Editing a nanobody against a bacterial acetyltransferase

The target is a GCN5-related N-acetyltransferase from Dethiosulfovibrio, or possibly one domain of it. The site spans a strand region around a tyrosine, a loop containing arginine and glycine, and the neighbouring helices.

Target sequence: MFKNLKDVSEETRLKLLRWRNSPSVASKMLNSKEITLEEHLFWVRRVVQDVTKNILVAFYDDIPVGIISFRGIDIENQHAEWGFYIGEDKYRGRGLGSFMLREIIRIGFCEFKLRRLYTSVLSTNEKAIAMYVRYGFRIEGCWREHLFRDGKPVDIYWMGMLNTEKRADLS

Starting nanobody: EVQLQASGGGLVQAGGSLRLSCAASRSISKLFSLGWYRQAPGKQRELVASIVLKDYLDYPDSVKGRFAISRDNAENTVYLQMNSLKPEDTAVYYCNTLTPRAEEFWGQGTQVTVSS

Modelled complex:
């Protein structure tokens, strides 16, 4: 079950901060810098008021397990950027990522009525790239050496999918 | 605490089928995930089938269409139906559960050997 960020408890909002600052989540983000509580609370207030963004928290019963984000939602041009992460390490490797990506695709194409979804991914995140390709995303561009991490430059891949390209089992 | 007992492994010819069972010591109806994993000699353990968030089934491409996970909540048992078996499916197969509070439990493995 998904709940909008504006509708979740304060405890859940604080848990999102701990997830975001965890090494396994932060290391895969374009911005790996630690987020302070004050920065996080300010971000929550801004994002719940921003019509171009939609942040959804995934729950199993009453326990939050991950987050889906849409940003740059453009109703006129019918596209949005997406992202997700799984909150705890123990929830990974069990099929939750596949479920969340299927829900991103369904929400973006069926609920938001978009024609195009896109995302960015670190070139070093081979598992994510393989998953996105499997679900119909294609590499559309590369920001060469956009980041510098652990003494090495890192490329950013941009991947996109059109509604007409979605797998039949994703509706 | 959940105790898991996997069974049903054995030797089978390529193209054949096996059905694995995993009996749980208590209810499986409220678990976050139920899964089958395998580990071949010298390789890392990998997921081969899961039921996550109650009813979502997930399979890697290597087994999709050939393997099917199911469960019987009344019997507290998880199954893996393996069809069209290939020599590369040879491995020790483990069942696993995760509670909503991230408590993980593993069963003892059952050997599956697929001869060419």
């Amino acid at each position: 079950m998904f709940k909008n960020l504006k509708d979740v408890s304060e405890e859940t909002r604080l848990k999102l901060l701990r997830w975001r600052n965890s090494p396994s989540v932060a290391s895969k983000m374009l911005n790996s810098k630690e987020i302070t509580l004050e920065e996080h609370l300010f971000w929550v207030r801004r994002v719940v008021q921003d019509v171009t963004k939609n942040i959804l928290v995934a729950f199993y019963d009453d326990i939050p397990v991950g987050i889906i984000s849409f940003r740059g939602i453009d109703i006129e041009n019918q596209h949005a950027e997406w992202g997700f992460y799984i909150g705890e390490d123990k929830y990974r490797g069990r099929g939750l990522g596949s479920f969340m990506l299927r829900e991103i695709i369904r929400i973006g194409f069926c609920e938001f009525k978009l024609r195009r979804l896109y995302t960015s991914v670190l070139s070093t995140n081979e598992k994510a790239i393989a998953m996105y390709v499997r679900y119909g995303f294609r590499i559309e561009g590369c920001w060469r050496e956009h980041l510098f991490r652990d003494g090495k430059p890192v490329d950013i891949y941009w991947m996109g999918m059109l509604n007409t390209e979605k797998r039949a089992d994703l509706s | 605490e959940v105790q898991l007992q996997a069974s049903g492994g054995g030797l089978v010819q390529a193209g054949g089928s096996l059905r694995l069972s995993c009996a749980a010591s208590r209810s499986i109806s409220k678990l976050f995930s139920l899964g089958w994993y395998r580990q071949a000699p010298g390789k890392q353990r990998e997921l081969v089938a899961s039921i996550v968030l109650k009813d979502y089934l997930d399979y890697p491409d290597s087994v999709k269409g050939r393997f099917a996970i199911s469960r019987d909540n009344a019997e507290n048992t998880v199954y893996l139906q393996m069809n069209s078996l290939k020599p590369e499916d040879t491995a020790v197969y483990y069942c696993n559960t995760l509670t909503p509070r991230a408590e993980e439990f593993w069963g003892q493995g059952t050997q599956v050997t697929v001869s060419s």

The structures and outcomes here all come from computer prediction, not from lab measurement. Residues are numbered sequentially along each chain, without an antibody numbering scheme. Every edit is in the binder, and each mutant is compared with the reference, the best design up to that point.

Is predicted binding tighter or looser after A102->F? Result: much looser. In CDR3, A102 rests against the target's K90 and hydrogen-bonds to it through the backbone. With phenylalanine, the binder cannot be placed reliably, perhaps because the ring is too large for this spot.

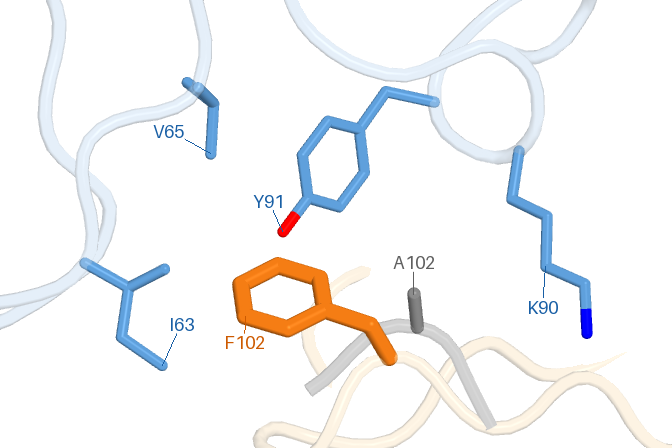
A102->F overlaid on the earlier pose near target K90 and Y91, with the old side chain gray, the new one orange and target residues blue. Dashes in these pictures mark polar contacts in a single prediction; only those that persist from model to model count as bonds in the text.

What verdict would you give V52->H? Result: very unfavourable; predicted binding drops sharply. V52, in CDR2, only grazes the target's R94, G95 and L96, yet histidine leaves the binding position uncertain. A larger, polar ring may not fit so close to this loop.

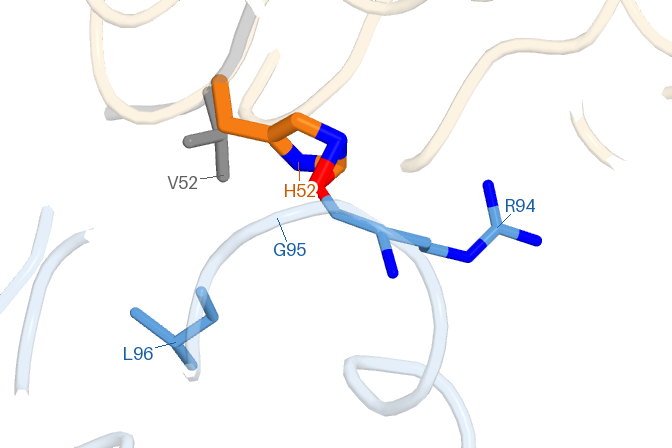
V52->H beside target R94, G95 and L96.

Is the E104->S mutant a stronger or weaker binder than the reference? Result: neither, it is predicted to be about on par. This CDR3 position trades a salt bridge with the target's R94 for a hydrogen bond, while the binder's L98 loses touch with target K90. The charge seems dispensable here, but with no gain, E104 stays.

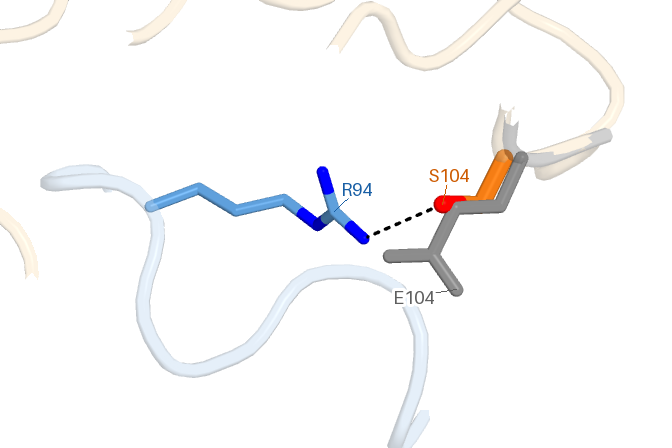
E104->S beside target R94.

Which word describes the predicted effect of Y56->F? Result: improvement. Both rings lie against the target's S98, F99 and R102, so the contacts alone don't explain the gain. Possibly this CDR2 position prefers a ring with no hydroxyl to bury. The mutant becomes the reference.

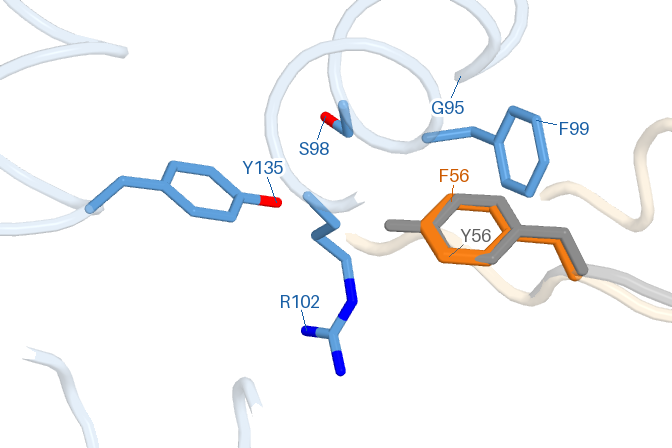
Y56->F near target S98, F99 and R102.

What would you expect from P100->V? Result: expect weaker binding. P100, in CDR3, sits against the target's Y60 and makes a backbone hydrogen bond to target Y91. Valine keeps the Y60 contact but loses the bond, which suggests that proline's rigidity holds the backbone in a useful shape.

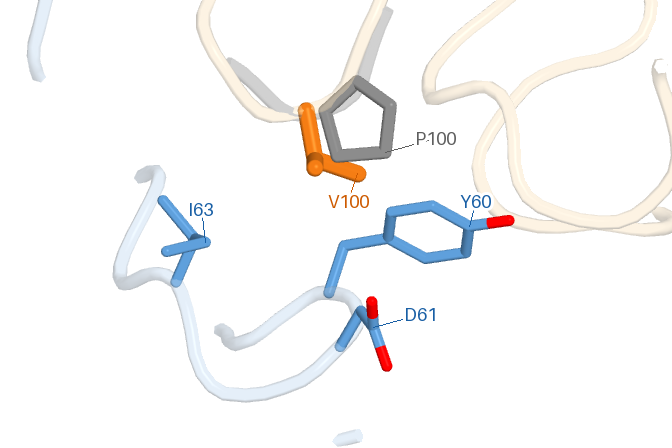
P100->V near target Y60, D61 and I63.

Would an F56->G mutant beat the reference? Result: probably not; it is predicted to fall far short. Glycine removes the ring that covers the target's S98, F99 and R102, and no dependable binding arrangement emerges. Both the lost surface and a more flexible CDR2 could contribute.

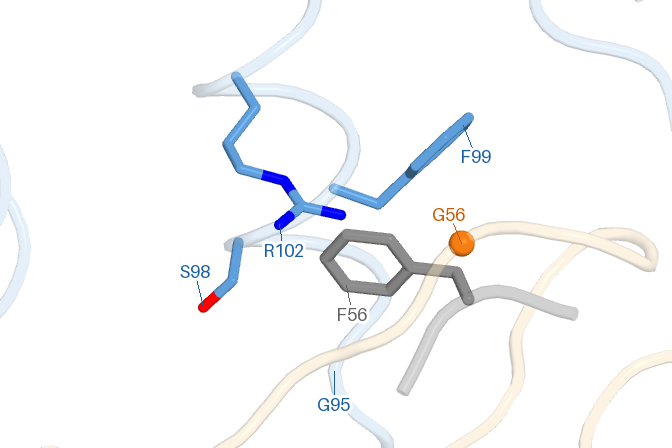
F56->G near target S98, F99 and R102.

Does L98->M make binding tighter or looser? Result: looser, by prediction. In CDR3, L98 nestles against the target's K90, Y91 and R94. Methionine reaches the same residues, so there is no lost partner to blame. Its flexible, unbranched chain may simply fill the space less well.

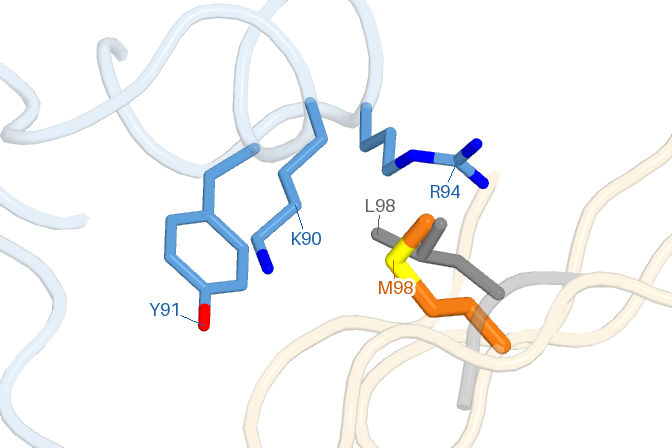
L98->M among target K90, Y91 and R94.

What is the verdict on L98->I? Result: unfavourable; computed binding goes down. Leucine's contacts with target K90, Y91 and R94 give way to an uncertain placement of the binder. Isoleucine is the same size but branches nearer the backbone. Together with methionine, it suggests that shape matters here as well as hydrophobicity.

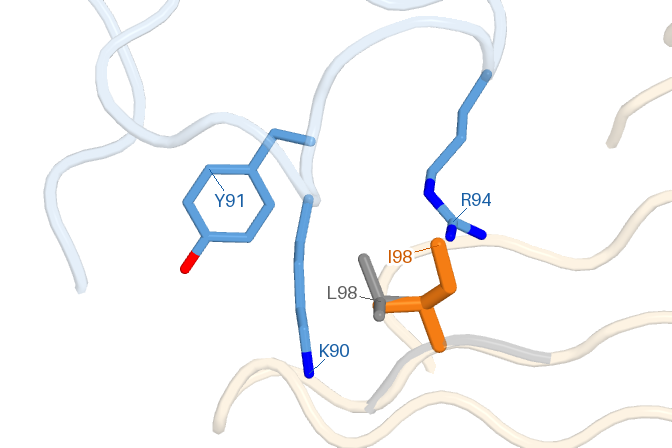
L98->I overlaid on the earlier pose among target K90, Y91 and R94.

Is the D58->Y mutant stronger or weaker than the reference? Result: stronger, in the prediction. D58, in CDR2, touches the target's G95 and hydrogen-bonds to its S98. Tyrosine gives up that bond and lies against both residues, plausibly gaining from a broad ring over small side chains. A close approach between two positive charges, binder K64 and target R167, also disappears. Y58 is carried forward.

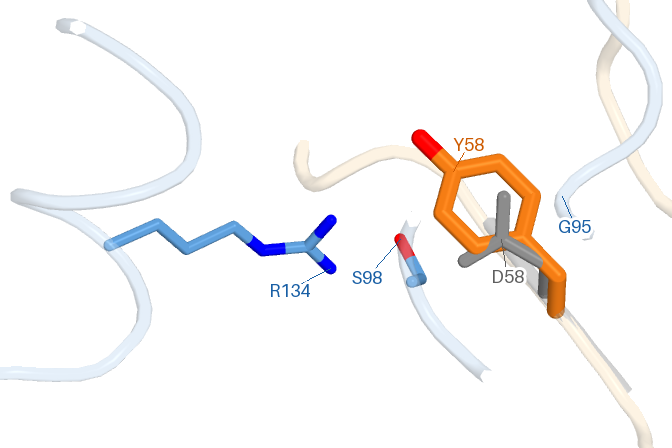
D58->Y near target G95, S98 and R134.

How would you sum up the predicted effect of S50->M? Result: decline, and a large one. S50, in CDR2, hydrogen-bonds to the backbone of the target's R94. Methionine still touches R94 but cannot replace that bond, and its bulk may crowd the loop.

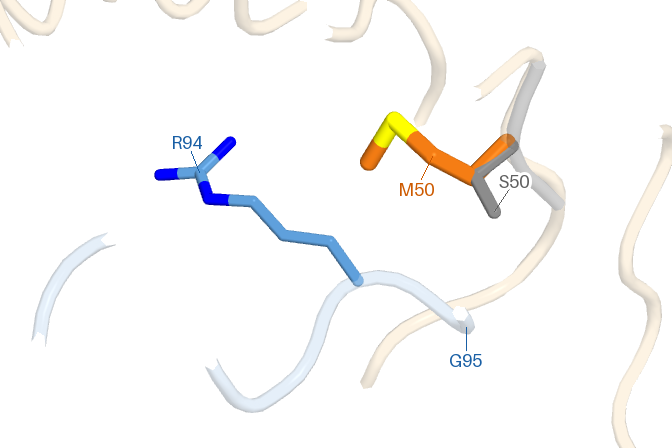
S50->M beside target R94 and G95.

What should we expect from S50->L? Result: expect much weaker binding. Leucine also lacks the hydroxyl that bonds to the target's R94 backbone, and this time the complex has no trustworthy arrangement. Both substitutions point to a need for something small and polar, though they don't separate size from hydrogen bonding.

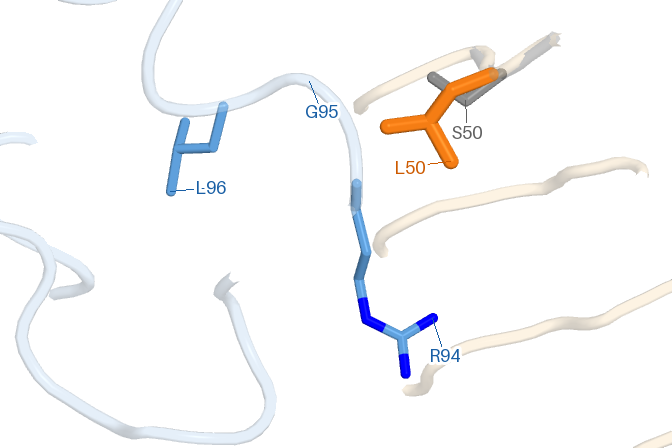
S50->L overlaid on the earlier pose near target R94, G95 and L96.

If built, would Y59->N beat the reference? Result: probably not; they are predicted to be even. Y59, in CDR2, only brushes the target's R134, and asparagine has no consistent partner, as befits a position at the margin. The binder's K54 picks up contacts with target Y60 and D61, without a net benefit. Y59 stays.

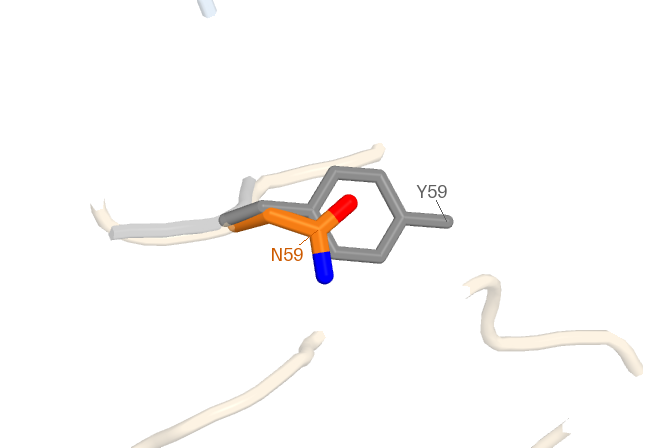
Y59->N, with no target residue close enough to be drawn.

Is binding tighter or looser after A102->T? Result: predicted to be much tighter. In the current reference, alanine touches only the target's K90, whereas threonine reaches E88 and Y91 too. It seems to fill space that alanine leaves empty, without phenylalanine's bulk.

The interface also shifts elsewhere. Binder E104 gains a salt bridge with target K90, and binder K54 meets target Y60 and pairs with target D61, while binder F32 leaves Y60. The gain may therefore extend beyond the local fit. This mutant is the new reference.

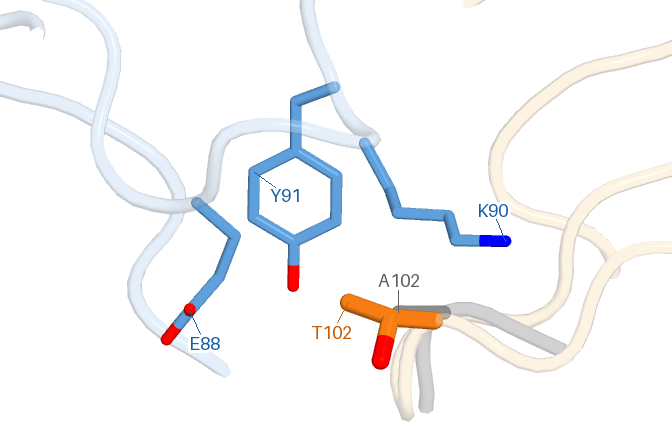
A102->T beside target E88, K90 and Y91.

What verdict does T102->D earn? Result: unfavourable; modelled binding goes down. Aspartate forms a salt bridge with the target's K90 and a hydrogen bond to its Y91, but loses contact with E88, whose like charge may repel it. Binder P100 loses its backbone bond to target Y91, and binder K54 lets go of target Y60 and D61, although binder F32 returns to Y60. A new salt bridge need not pay for what it disturbs.

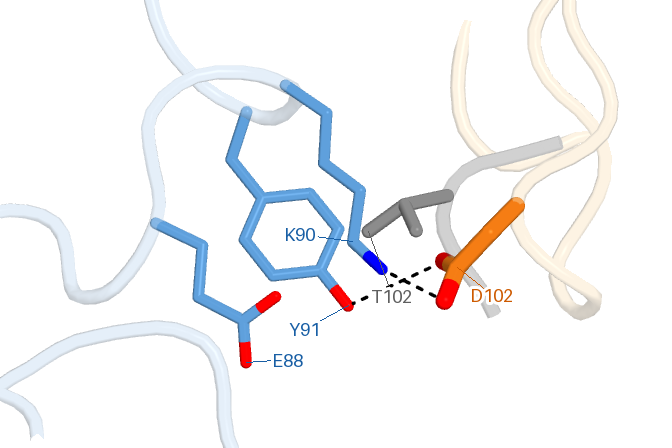
T102->D beside target E88, K90 and Y91.

Is K54->R a stronger or weaker binder than the reference? Result: neither; the prediction puts them level. At this CDR2 position, both side chains lean on the target's Y60 and form a salt bridge with its D61. Either long, positive residue appears to serve, and K54 is kept.

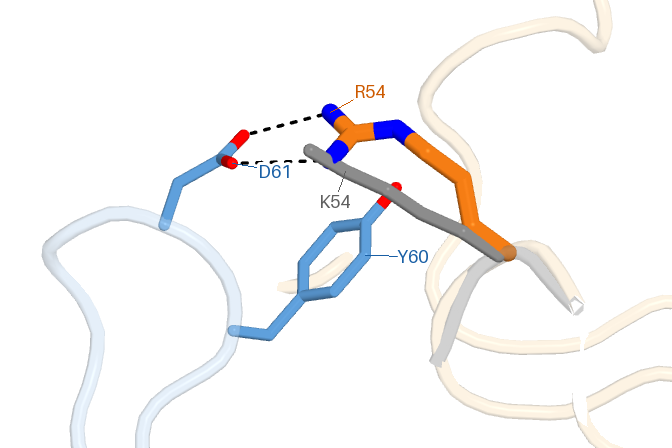
K54->R beside target Y60 and D61.

What is the predicted consequence of F56->G, now that Y58 and T102 are in place? Result: decline, again a large one. Where phenylalanine covers the target's S98, F99 and R102, glycine only skims F99 and R102. Binder S29 gains a backbone hydrogen bond to target Y60, but neither this nor the retained edits appears to make up for the missing ring.

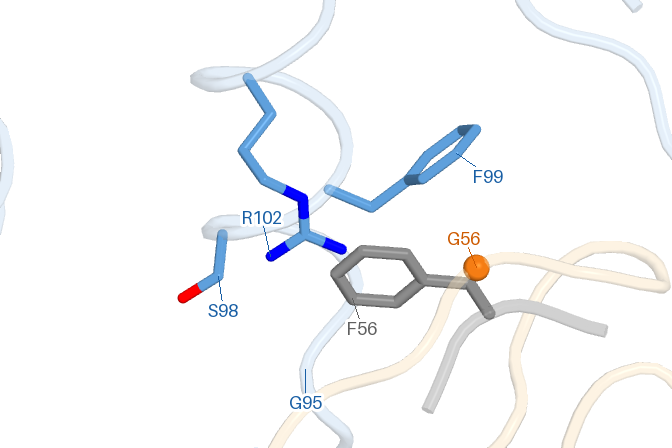
F56->G in the binder carrying Y58 and T102, near target S98, F99 and R102.

The best design overall combines Y56->F, D58->Y and A102->T. It is predicted to bind far better than the starting nanobody, and its interface is modelled with confidence.

Final sequence: EVQLQASGGGLVQAGGSLRLSCAASRSISKLFSLGWYRQAPGKQRELVASIVLKDFLYYPDSVKGRFAISRDNAENTVYLQMNSLKPEDTAVYYCNTLTPRTEEFWGQGTQVTVSS

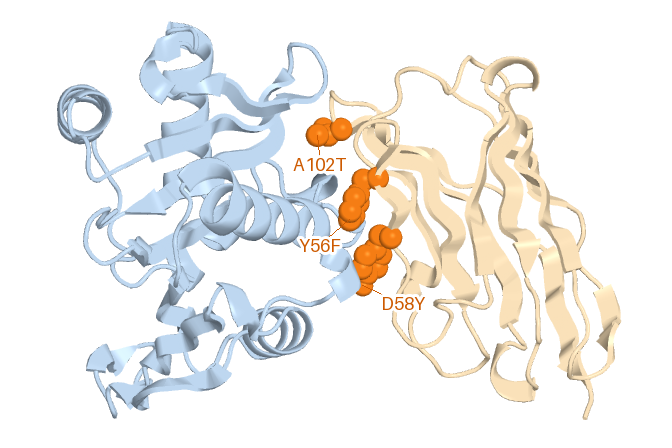
The final complex, with the target pale blue, the binder pale orange and the side chains that differ from the start shown as orange spheres.

So what does this target want? The predictions favor a close fit around its R94, which is held by hydrogen bonds from the binder's S33, S50 and N96 and flanked by nonpolar F32, L47, V52 and L98. Of those tested, binder position 50 does best as a small polar serine, 52 as a compact valine and 98 as leucine.

Along the target's G95 to R102 stretch, the predictions favor aromatic rings, with phenylalanine at binder position 56 and tyrosine at 58. Near target K90 and Y91, they favor a rigid proline at binder position 100 and a modest, neutral threonine at 102. There is more freedom at binder positions 54, 59 and 104, where the edits tried change little.

The things to avoid, on these predictions, are larger side chains at binder positions 50 and 52, reshaping L98 or P100, a big ring or a negative charge at 102, and stripping the ring from 56.